Interviewer: Which surface of the target does the binder cover?

Designer: The target is amicyanin from Rhodospirillales bacterium TMPK1. The binder, a nanobody, covers an exposed strand of mixed charged and hydrophobic residues, the loop leading into it and a small neighbouring patch. Every structure and every effect on binding here is computed, and none is measured.

Interviewer: The target sequence is: MNVKRRTLLLAGAALVAGAATSKAADDTSGDKQVVVIDNHAYLPPDLEVKVGTVVQWVNQDGDEHDVTENKKAFRSPILDKGEEWKRLFDQPGTVEYYCSLHPHMIGKIRVV

The starting nanobody, numbered sequentially along its chain, is: QVQLQESGGGLVQAGGSLRLSCTASGRTFSTYSMGWFRQAPGKDREFVAAIYWNGGSTDNAGSVKGRFTISRDNAKNTVYLQMNSLKPEDTAVYYCAADRIDGTFLERFVDYWGQGTQVTVSS

This is the structural model for those sequences.
Amino acid sequence: MNVKRRTLLLAGAALVAGAATSKAADDTSGDKQVVVIDNHAYLPPDLEVKVGTVVQWVNQDGDEHDVTENKKAFRSPILDKGEEWKRLFDQPGTVEYYCSLHPHMIGKIRVV
Amino acid sequence: QVQLQESGGGLVQAGGSLRLSCTASGRTFSTYSMGWFRQAPGKDREFVAAIYWNGGSTDNAGSVKGRFTISRDNAKNTVYLQMNSLKPEDTAVYYCAADRIDGTFLERFVDYWGQGTQVTVSS
């Protein structure tokens, strides 16, 4: 294996506070960021990442959710509790998305 | 948990063809992007090809473009690598990989690996 192991899980564990008080993904390593889905919300709902960042969504909610870009440029599979999905963001700009099952759930990725 | 099992490796003459298969068990195959990596003796493991869950788009390493074709059959939970015009430098252990990822297929994010199948291309 020529890919070095990262300790991203530790920062993501802070998510753990599980409390609605999580403000942002705590992985600041620069190439992976975590968005938690819980309580019918994306946490954080507005995430800034560098070009080339992989964003990982992890569903911790009891309901099924997905990640659907507003104009359908991409869509995740349906995520059951405990499931995750990742996407590379390699173009600068603002990406707005929602859950197709719960359209009031809104998220944003600002790629800089 | 997903378990991946490769098959179809072996010895082949240069210029020949092989088709590798990788069958997944456990979880829903159709939501995973699938890929192949290979590792030659004394070298780092390298990306070969990927096929993405959403619409089946594909990506190939430059060294195999035009010679290898990745495909999938979701009904059989199987991904294939058709390898044509094989060269001695294609000799390696080939690993099947699965990940819930889009836009890229990166070794460091792979969720599940197969055990590998040996491909040997003789001159």
């Amino acid at each position: 294996m020529n890919v070095k192991r990262r300790t991203l899980l530790l920062a993501g564990a802070a998510l753990v506070a599980g409390a609605a008080t999580s403000k942002a993904a705590d992985d600041t390593s620069g190439d992976k960021q975590v968005v938690v889905i819980d309580n019918h919300a994306y946490l954080p709902p507005d995430l800034e990442v560098k070009v080339g960042t992989v964003v990982q969504w992890v569903n911790q909610d009891g309901d099924e959710h997905d990640v659907t870009e507003n104009k359908k440029a991409f869509r995740s599979p349906i995520l059951d509790k405990g499931e995750e999905w990742k996407r590379l963001f390699d173009q600068p700009g603002t990406v707005e998305y929602y859950c197709s099952l719960h359209p009031h759930m809104i998220g944003k990725i600002r790629v800089v | 948990q997903v378990q991946l099992q490769e098959s179809g490796g072996g010895l082949v003459q240069a210029g020949g063809s092989l088709r590798l298969s990788c069958t997944a068990s456990g979880r829903t195959f159709s939501t995973y992007s699938m890929g192949w990596f290979r590792q030659a003796p004394g070298k780092d493991r390298e990306f070969v090809a990927a096929i993405y869950w959403n619409g089946g788009s594909t990506d190939n390493a430059g060294s195999v473009k035009g010679r290898f074709t990745i495909s999938r059959d979701n009904a059989k939970n199987t991904v294939y690598l058709q390898m044509n015009s094989l060269k001695p430098e294609d000799t390696a252990v080939y690993y099947c990989a699965a990940d819930r990822i889009d836009g890229t297929f990166l070794e460091r994010f792979v969720d599940y690996w197969g055990q590998g199948t040996q491909v040997t291309v003789s001159s």

How do they meet?

Designer: The binder's CDR3 runs along the target's strand from Glu83 to Leu88 and reaches its Asp31, Lys32 and Val54. CDR1 and CDR2 rest on the target's loop around Pro77.

Interviewer: Each round puts replacements into the running best. Take Arg100Trp. This CDR3 arginine forms a salt bridge with the target's Glu83, lies against Glu83, Glu84 and Trp85, and hydrogen-bonds to Lys86, backbone to backbone. With only that difference, would predicted binding remain the same?

Designer: No, it would fall sharply, and no reliable complex emerges. Tryptophan is bulky and neutral, so it probably cannot stand in for a flexible cation beside glutamates.

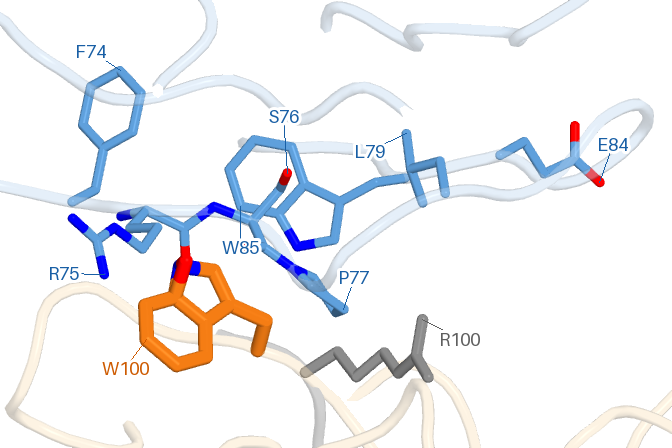
Arg100Trp is shown near the target's Glu84 and Trp85, with the old side chain gray, the new one orange and target residues blue. Dashes in these pictures mark polar contacts in a single prediction; the discussion ignores those that don't recur across predictions.

Interviewer: In CDR3, Glu107 has no lasting contact, while Phe109 rests on the target's Lys32 and Val54. Does Glu107Tyr/Phe109Ala cost us any predicted binding?

Designer: Yes, some is lost. The binder shifts, Tyr107 grazes the target's Asp27, and Ala109 loses touch. The missing ring is a plausible cause, but the pair doesn't isolate it.

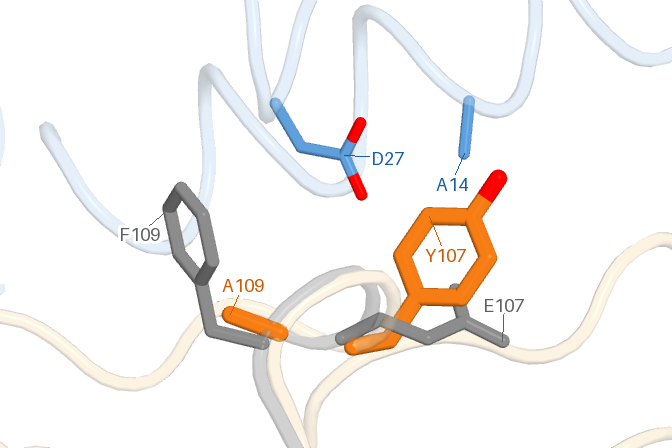
Glu107Tyr/Phe109Ala appears with the target's Ala14 and Asp27.

Interviewer: CDR3's Ile101 leans on the target's Lys86, and its Asp111 forms a salt bridge with that lysine, close to the like-charged Glu84. How would you classify predicted binding after Ile101Ser/Asp111Gly?

Designer: Greatly decreased. Ser101 still meets Lys86 in a shifted pose, but Gly111 makes no lasting contact. The lost charge pair or the smaller hydrophobic surface could be responsible.

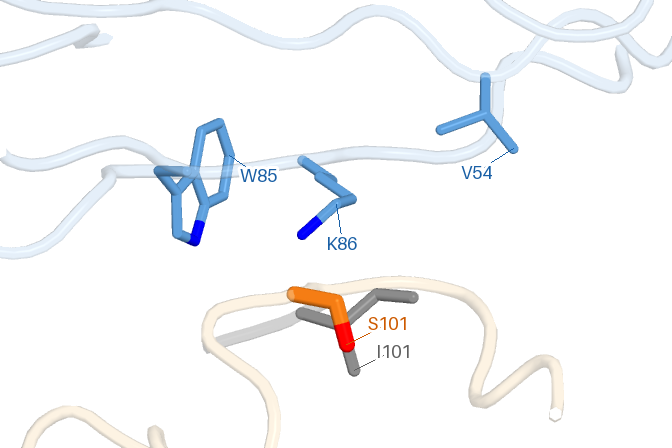
The Ile101Ser replacement is drawn beside the target's Val54, Trp85 and Lys86.

Interviewer: Arg100Tyr/Asp111His alters the residues paired with the target's Glu83 and Lys86. Would predicted binding stay level?

Designer: No, it would drop steeply, with no dependable pose. Both replacements give up a complementary charge, and their effects can't be separated.

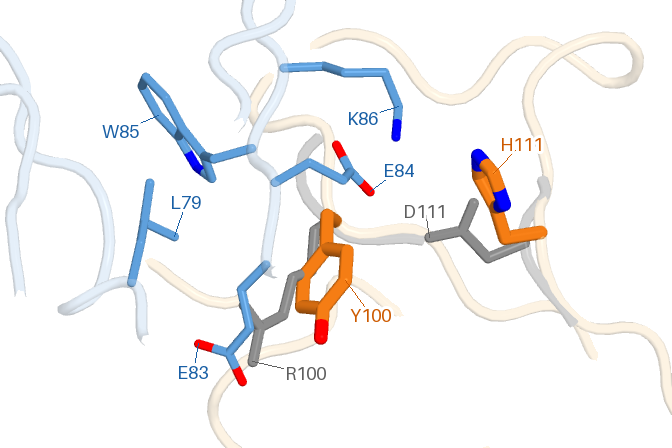
Arg100Tyr/Asp111His is shown against the target's Glu83 through Lys86.

Interviewer: CDR3's Asp102 lies on the target's Trp85, forms a salt bridge with Arg87 and makes backbone hydrogen bonds with Lys86 and Leu88. Is there a predicted cost to Asp102Asn?

Designer: Yes, a large one. Asn102 touches Trp85 and Arg87 and keeps the Lys86 bond, but the salt bridge and the Leu88 bond go. The shapes are similar, which suggests that the charge helps hold the loop along the strand.

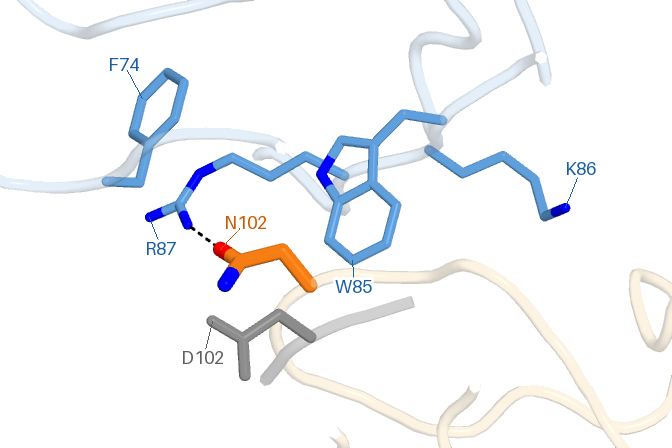
Asp102Asn sits among the target's Phe74, Trp85, Lys86 and Arg87.

Interviewer: Ile101Pro changes the residue leaning on the target's Lys86. Is predicted binding increased, decreased or unchanged?

Designer: Heavily decreased, and the complex has no trustworthy arrangement. Proline restricts the backbone, probably disturbing the neighbours on either side that hydrogen-bond to the target's strand.

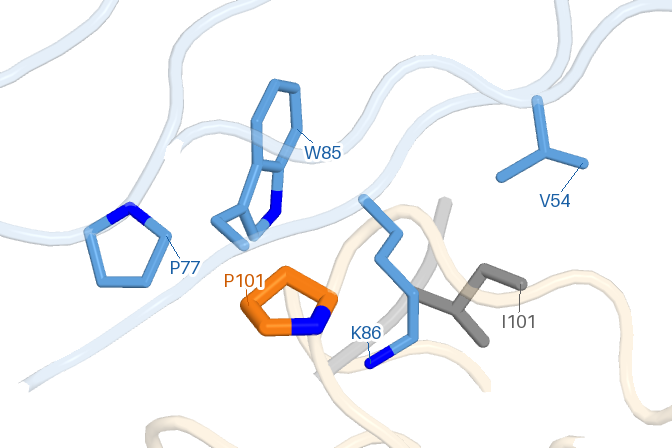
Ile101Pro is drawn with the target's Val54, Trp85 and Lys86.

Interviewer: Suppose Arg100Leu were the only difference, at the residue paired with the target's Glu83. Would predicted binding hold?

Designer: No, it would be far weaker, with no convincing pose. A short, branched hydrocarbon presumably has little to offer this acidic spot.

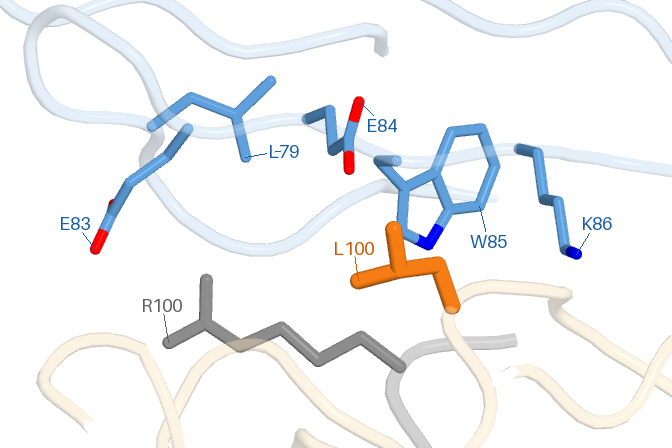
Arg100Leu appears beside the target's Leu79, Glu83 and Trp85.

Interviewer: Does Phe109Gly, removing the ring that covers the target's Lys32 and Val54, cost predicted binding?

Designer: Yes, a great deal, and the binder's placement becomes uncertain. This replacement stands alone, so the phenylalanine seems important, perhaps both for covering nonpolar surface and for steadying CDR3.

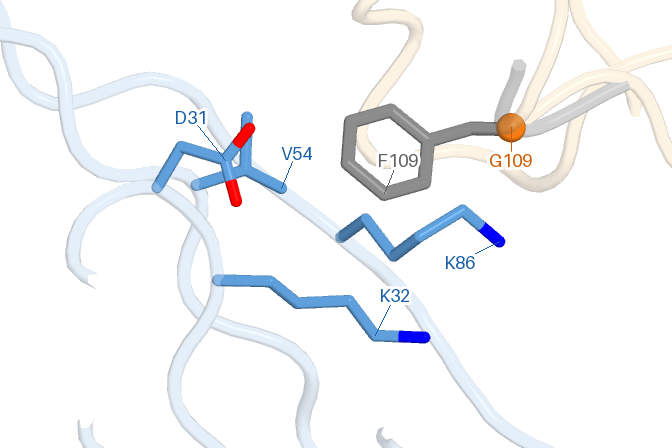
Phe109Gly is shown near the target's Lys32, Val54 and Lys86.

Interviewer: Arg100Met puts a long, flexible, neutral chain where arginine lies along the target's Glu83 to Trp85. How do you classify the predicted effect?

Designer: A large decrease, without a reliable pose. Length and flexibility apparently aren't enough without arginine's charged tip.

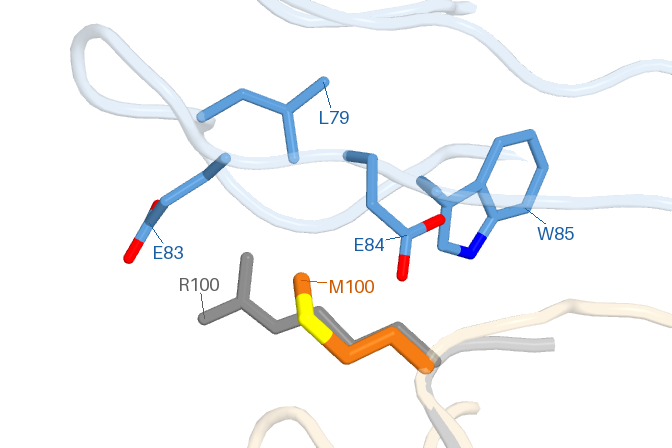
Arg100Met is drawn with the target's Glu83, Glu84 and Trp85.

Interviewer: CDR3's Thr104 touches the target's Leu88. With Thr104His alone, would predicted binding remain the same?

Designer: Yes, about the same. His104 also touches Leu88, and as the pose adjusts, the binder's Trp53 gains a hydrogen bond to the backbone of the target's Arg75. There seems to be room here but no clear benefit, so the starting design remains the running best.

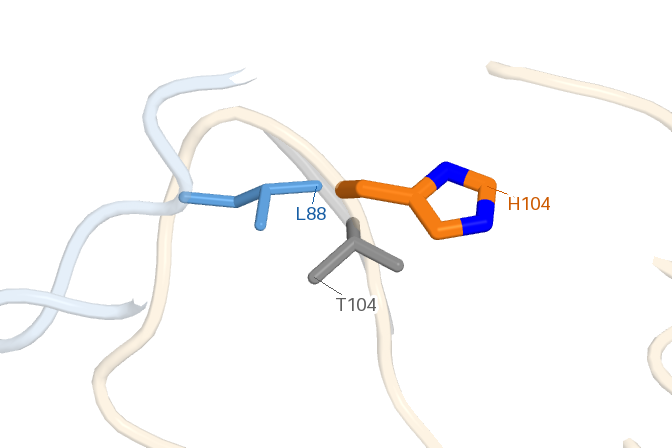
Thr104His is shown next to the target's Leu88.

Interviewer: In CDR3, Asp99 pairs with the target's Lys86 while sitting near Glu84, and Arg108 pairs with the target's Asp31. Does Asp99Ser/Arg108Lys cost anything in predicted binding?

Designer: No, it gains, and both replacements enter the running best. Those salt bridges disappear: Ser99 only brushes Lys86, and Lys108 brushes the target's Ser29 and Gly30. In the shifted pose, the binder's Arg100 adds a hydrogen bond involving the backbone with Lys86. Less repulsion from Glu84 may help, though neither replacement can take the credit alone.

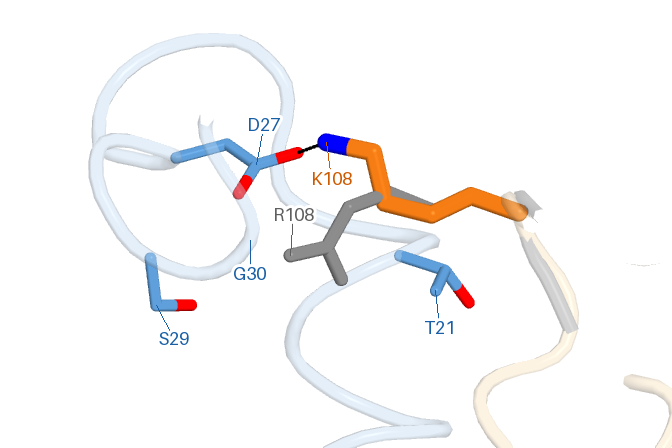
The Arg108Lys replacement appears with the target's Asp27, Ser29 and Gly30.

Interviewer: Thr28, in CDR1, has no lasting contact with the target. Classify the predicted effect of Thr28Lys.

Designer: Increased, and it is carried forward. Lys28 forms salt bridges with the target's Asp80 and Glu83 and lies against Glu83. A long, positive side chain seems to reach acidic groups that threonine cannot.

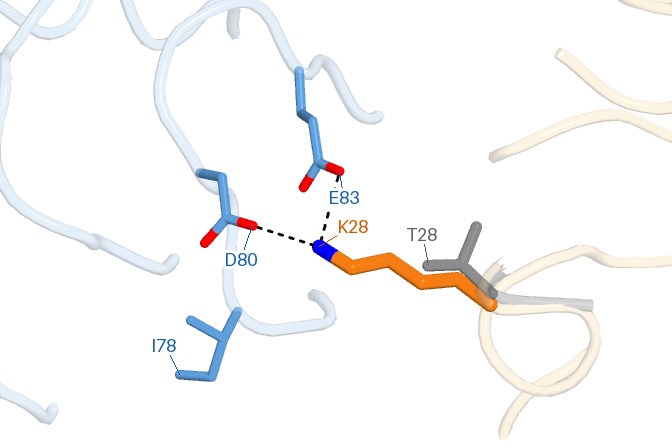
Thr28Lys is drawn with the target's Ile78, Asp80 and Glu83.

Interviewer: CDR1's Thr31 rests on the target's Pro77, and Asp111 still pairs with its Lys86. Would Thr31Glu/Asp111Glu leave predicted binding as it is?

Designer: No, it would fall a long way. Both contacts survive, but the pose moves, the binder's Lys28 loses its salt bridge to Asp80, and Lys28 and Arg100 stop packing against Glu83. Either the added negative charge or the longer acid at 111 might unsettle that cluster.

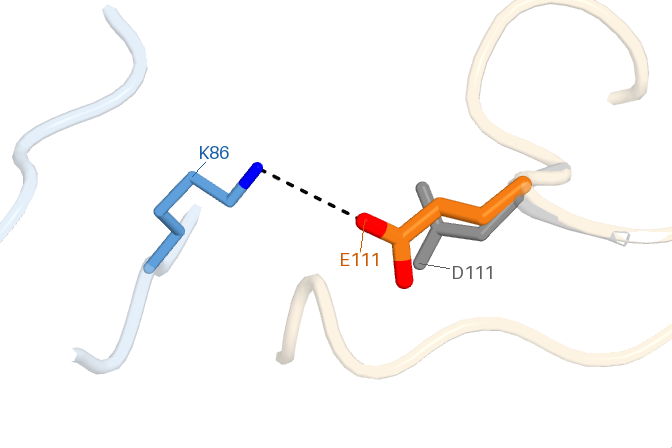
The Asp111Glu replacement is shown beside the target's Lys86.

Interviewer: Thr31Ile/Arg100His changes the contact with the target's Pro77 and the partner of its Glu83. Does predicted binding suffer?

Designer: Yes, severely. Ile31 stays on Pro77. His100 touches Glu84 and keeps the backbone pairing with Lys86, but loses Glu83 and Trp85. A short, mostly neutral histidine is the likelier cause, given the earlier rounds, though isoleucine may contribute.

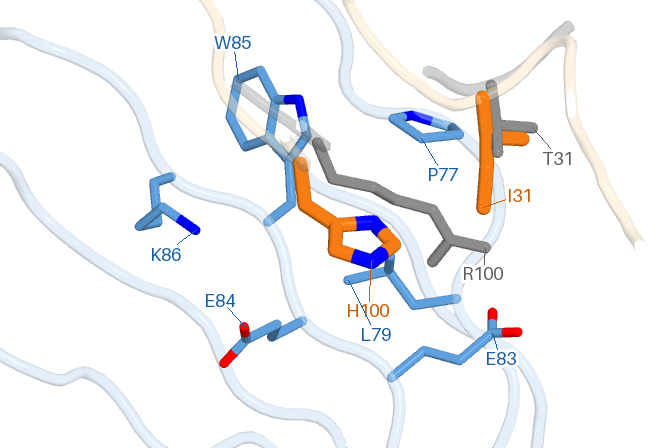
Thr31Ile/Arg100His appears with the target's Pro77, Glu83, Glu84 and Trp85.

Interviewer: Ile101 touches the target's Lys86, and Phe109 now covers Lys32, Val54 and Lys86. Where does Ile101Val/Phe109Val take predicted binding: up, down or nowhere?

Designer: Far down. Both valines touch Lys86, and Val109 keeps Val54 but loses Lys32. The binder's Asp102 also loses its backbone bond to Leu88, despite new contacts elsewhere. Smaller side chains may support the loop less well.

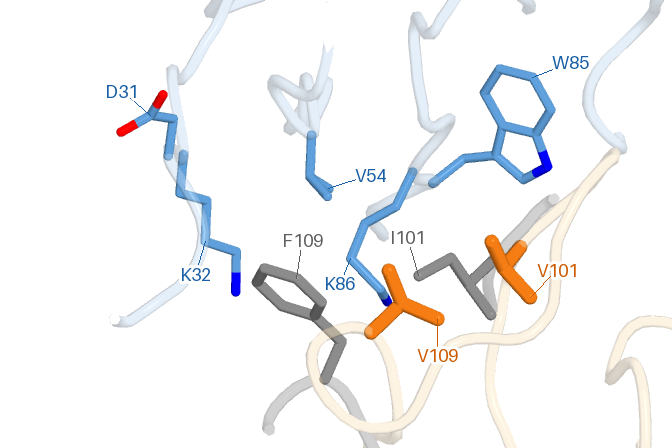
Ile101Val/Phe109Val is drawn near the target's Lys32, Val54 and Lys86.

Interviewer: Ile101Leu/Phe109Gly alters those same contacts around the target's Lys86. Would predicted binding match the running best?

Designer: No, it would be much weaker. Leu101 spreads over the target's Val54, Lys86 and Arg87, but Gly109 only skims Lys86, and the binder's Arg100 loses some contacts. Glycine was damaging alone, so leucine apparently cannot make up for the ring.

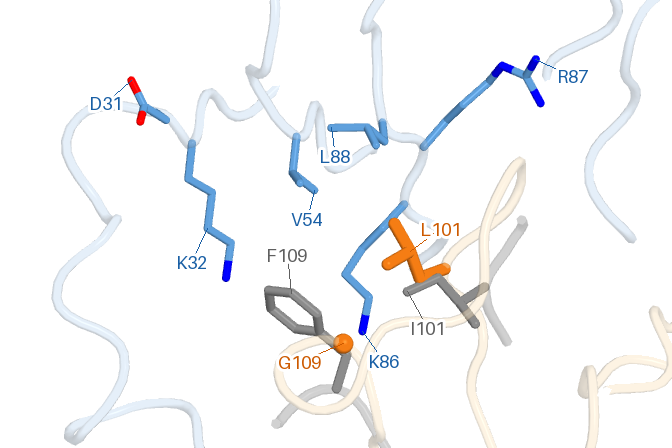
Ile101Leu/Phe109Gly is shown with the target's Lys32, Val54, Lys86 and Arg87.

Interviewer: CDR2's Trp53 lies on the target's Ser76 and Pro77. Does Trp53Tyr carry a predicted cost?

Designer: No, binding improves, and it joins the running best. Tyr53 keeps those contacts, adds packing on the target's Trp85, and hydrogen-bonds to Trp85 and the backbone of Arg75. A smaller ring with a hydroxyl seems to suit this partly polar site.

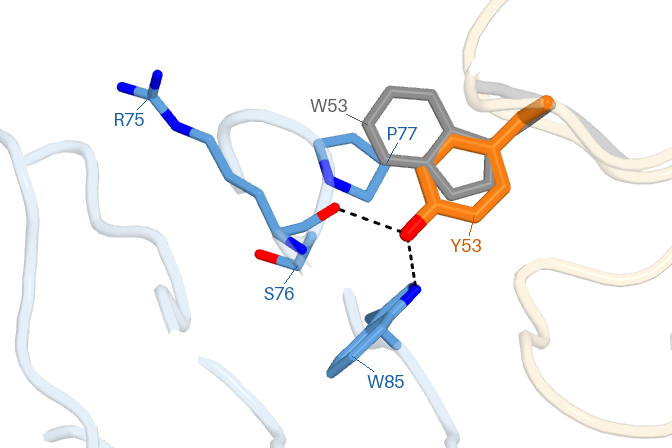
Trp53Tyr sits among the target's Arg75, Ser76, Pro77 and Trp85.

Interviewer: Asp102Gly removes the side chain that touches the target's Trp85 and pairs with Arg87. How would you classify predicted binding?

Designer: Decreased. Gly102 keeps the backbone bonds to Lys86 and Leu88 but loses the packing and salt bridge. As with asparagine, the missing charge probably matters, though backbone pairing can evidently survive without it.

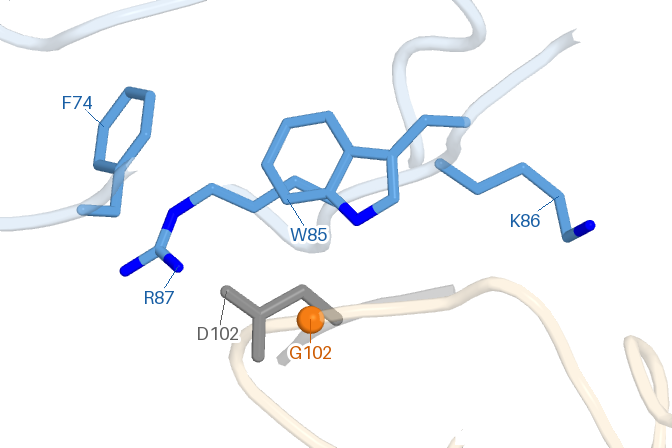
Asp102Gly appears with the target's Trp85, Lys86 and Arg87.

Interviewer: Arg100Lys keeps a positive charge where arginine pairs with the target's Glu83 and lies along Glu84 and Trp85. Would predicted binding remain the same?

Designer: No, it would decrease. Lys100 keeps the salt bridge, the Glu84 contact and the bonds to Lys86, but no longer packs against Glu83 or Trp85. Arginine's broad, flat tip seems to supply a fit that charge alone doesn't.

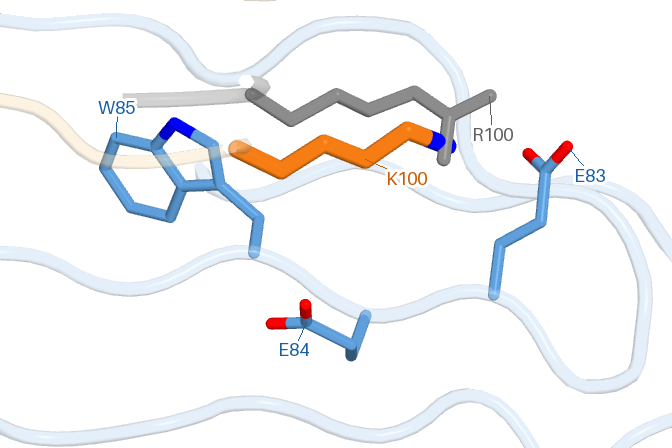
Arg100Lys is drawn beside the target's Glu83, Glu84 and Trp85.

Interviewer: Which design comes out best overall?

Designer: The one carrying Thr28Lys/Trp53Tyr/Asp99Ser/Arg108Lys. Its modelled interface is confident, and it is predicted to bind far better than the start. Its sequence is: QVQLQESGGGLVQAGGSLRLSCTASGRKFSTYSMGWFRQAPGKDREFVAAIYYNGGSTDNAGSVKGRFTISRDNAKNTVYLQMNSLKPEDTAVYYCAASRIDGTFLEKFVDYWGQGTQVTVSS

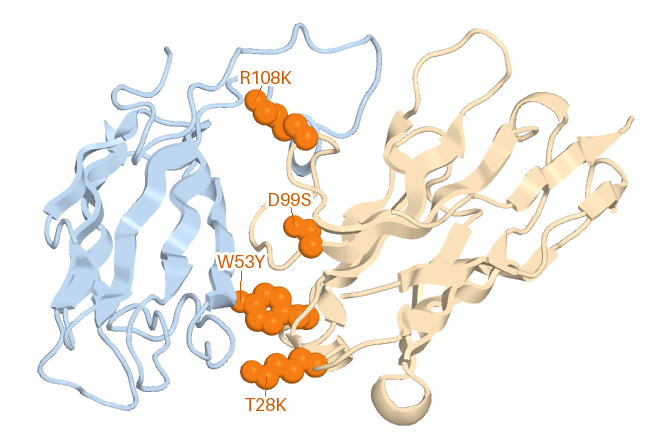
The whole final complex shows the target in pale blue, the binder in pale orange and the side chains that differ from the start as orange spheres.

Interviewer: So what does this target want from a binder?

Designer: The predictions favor a CDR3 paired backbone to backbone with the target's Lys86 and Leu88. On the binder, they favor arginine at 100 for Glu83 and Trp85, aspartate at 102 for Arg87, and phenylalanine at 109 over Lys32 and Val54. Around that core, they favor lysine at 28, which joins the binder's Arg27 at the target's Asp80, and tyrosine at 53 for packing and hydrogen bonds around Arg75, Pro77 and Trp85.

Ser99 and Lys108 are supported only as a pair, and position 104 tolerates histidine. Ile101 and Asp111 look best left alone, though most of that evidence comes from combined replacements. The predictions argue against replacing Arg100, even with lysine, and against neutralizing 102, shrinking 109 or putting proline at 101.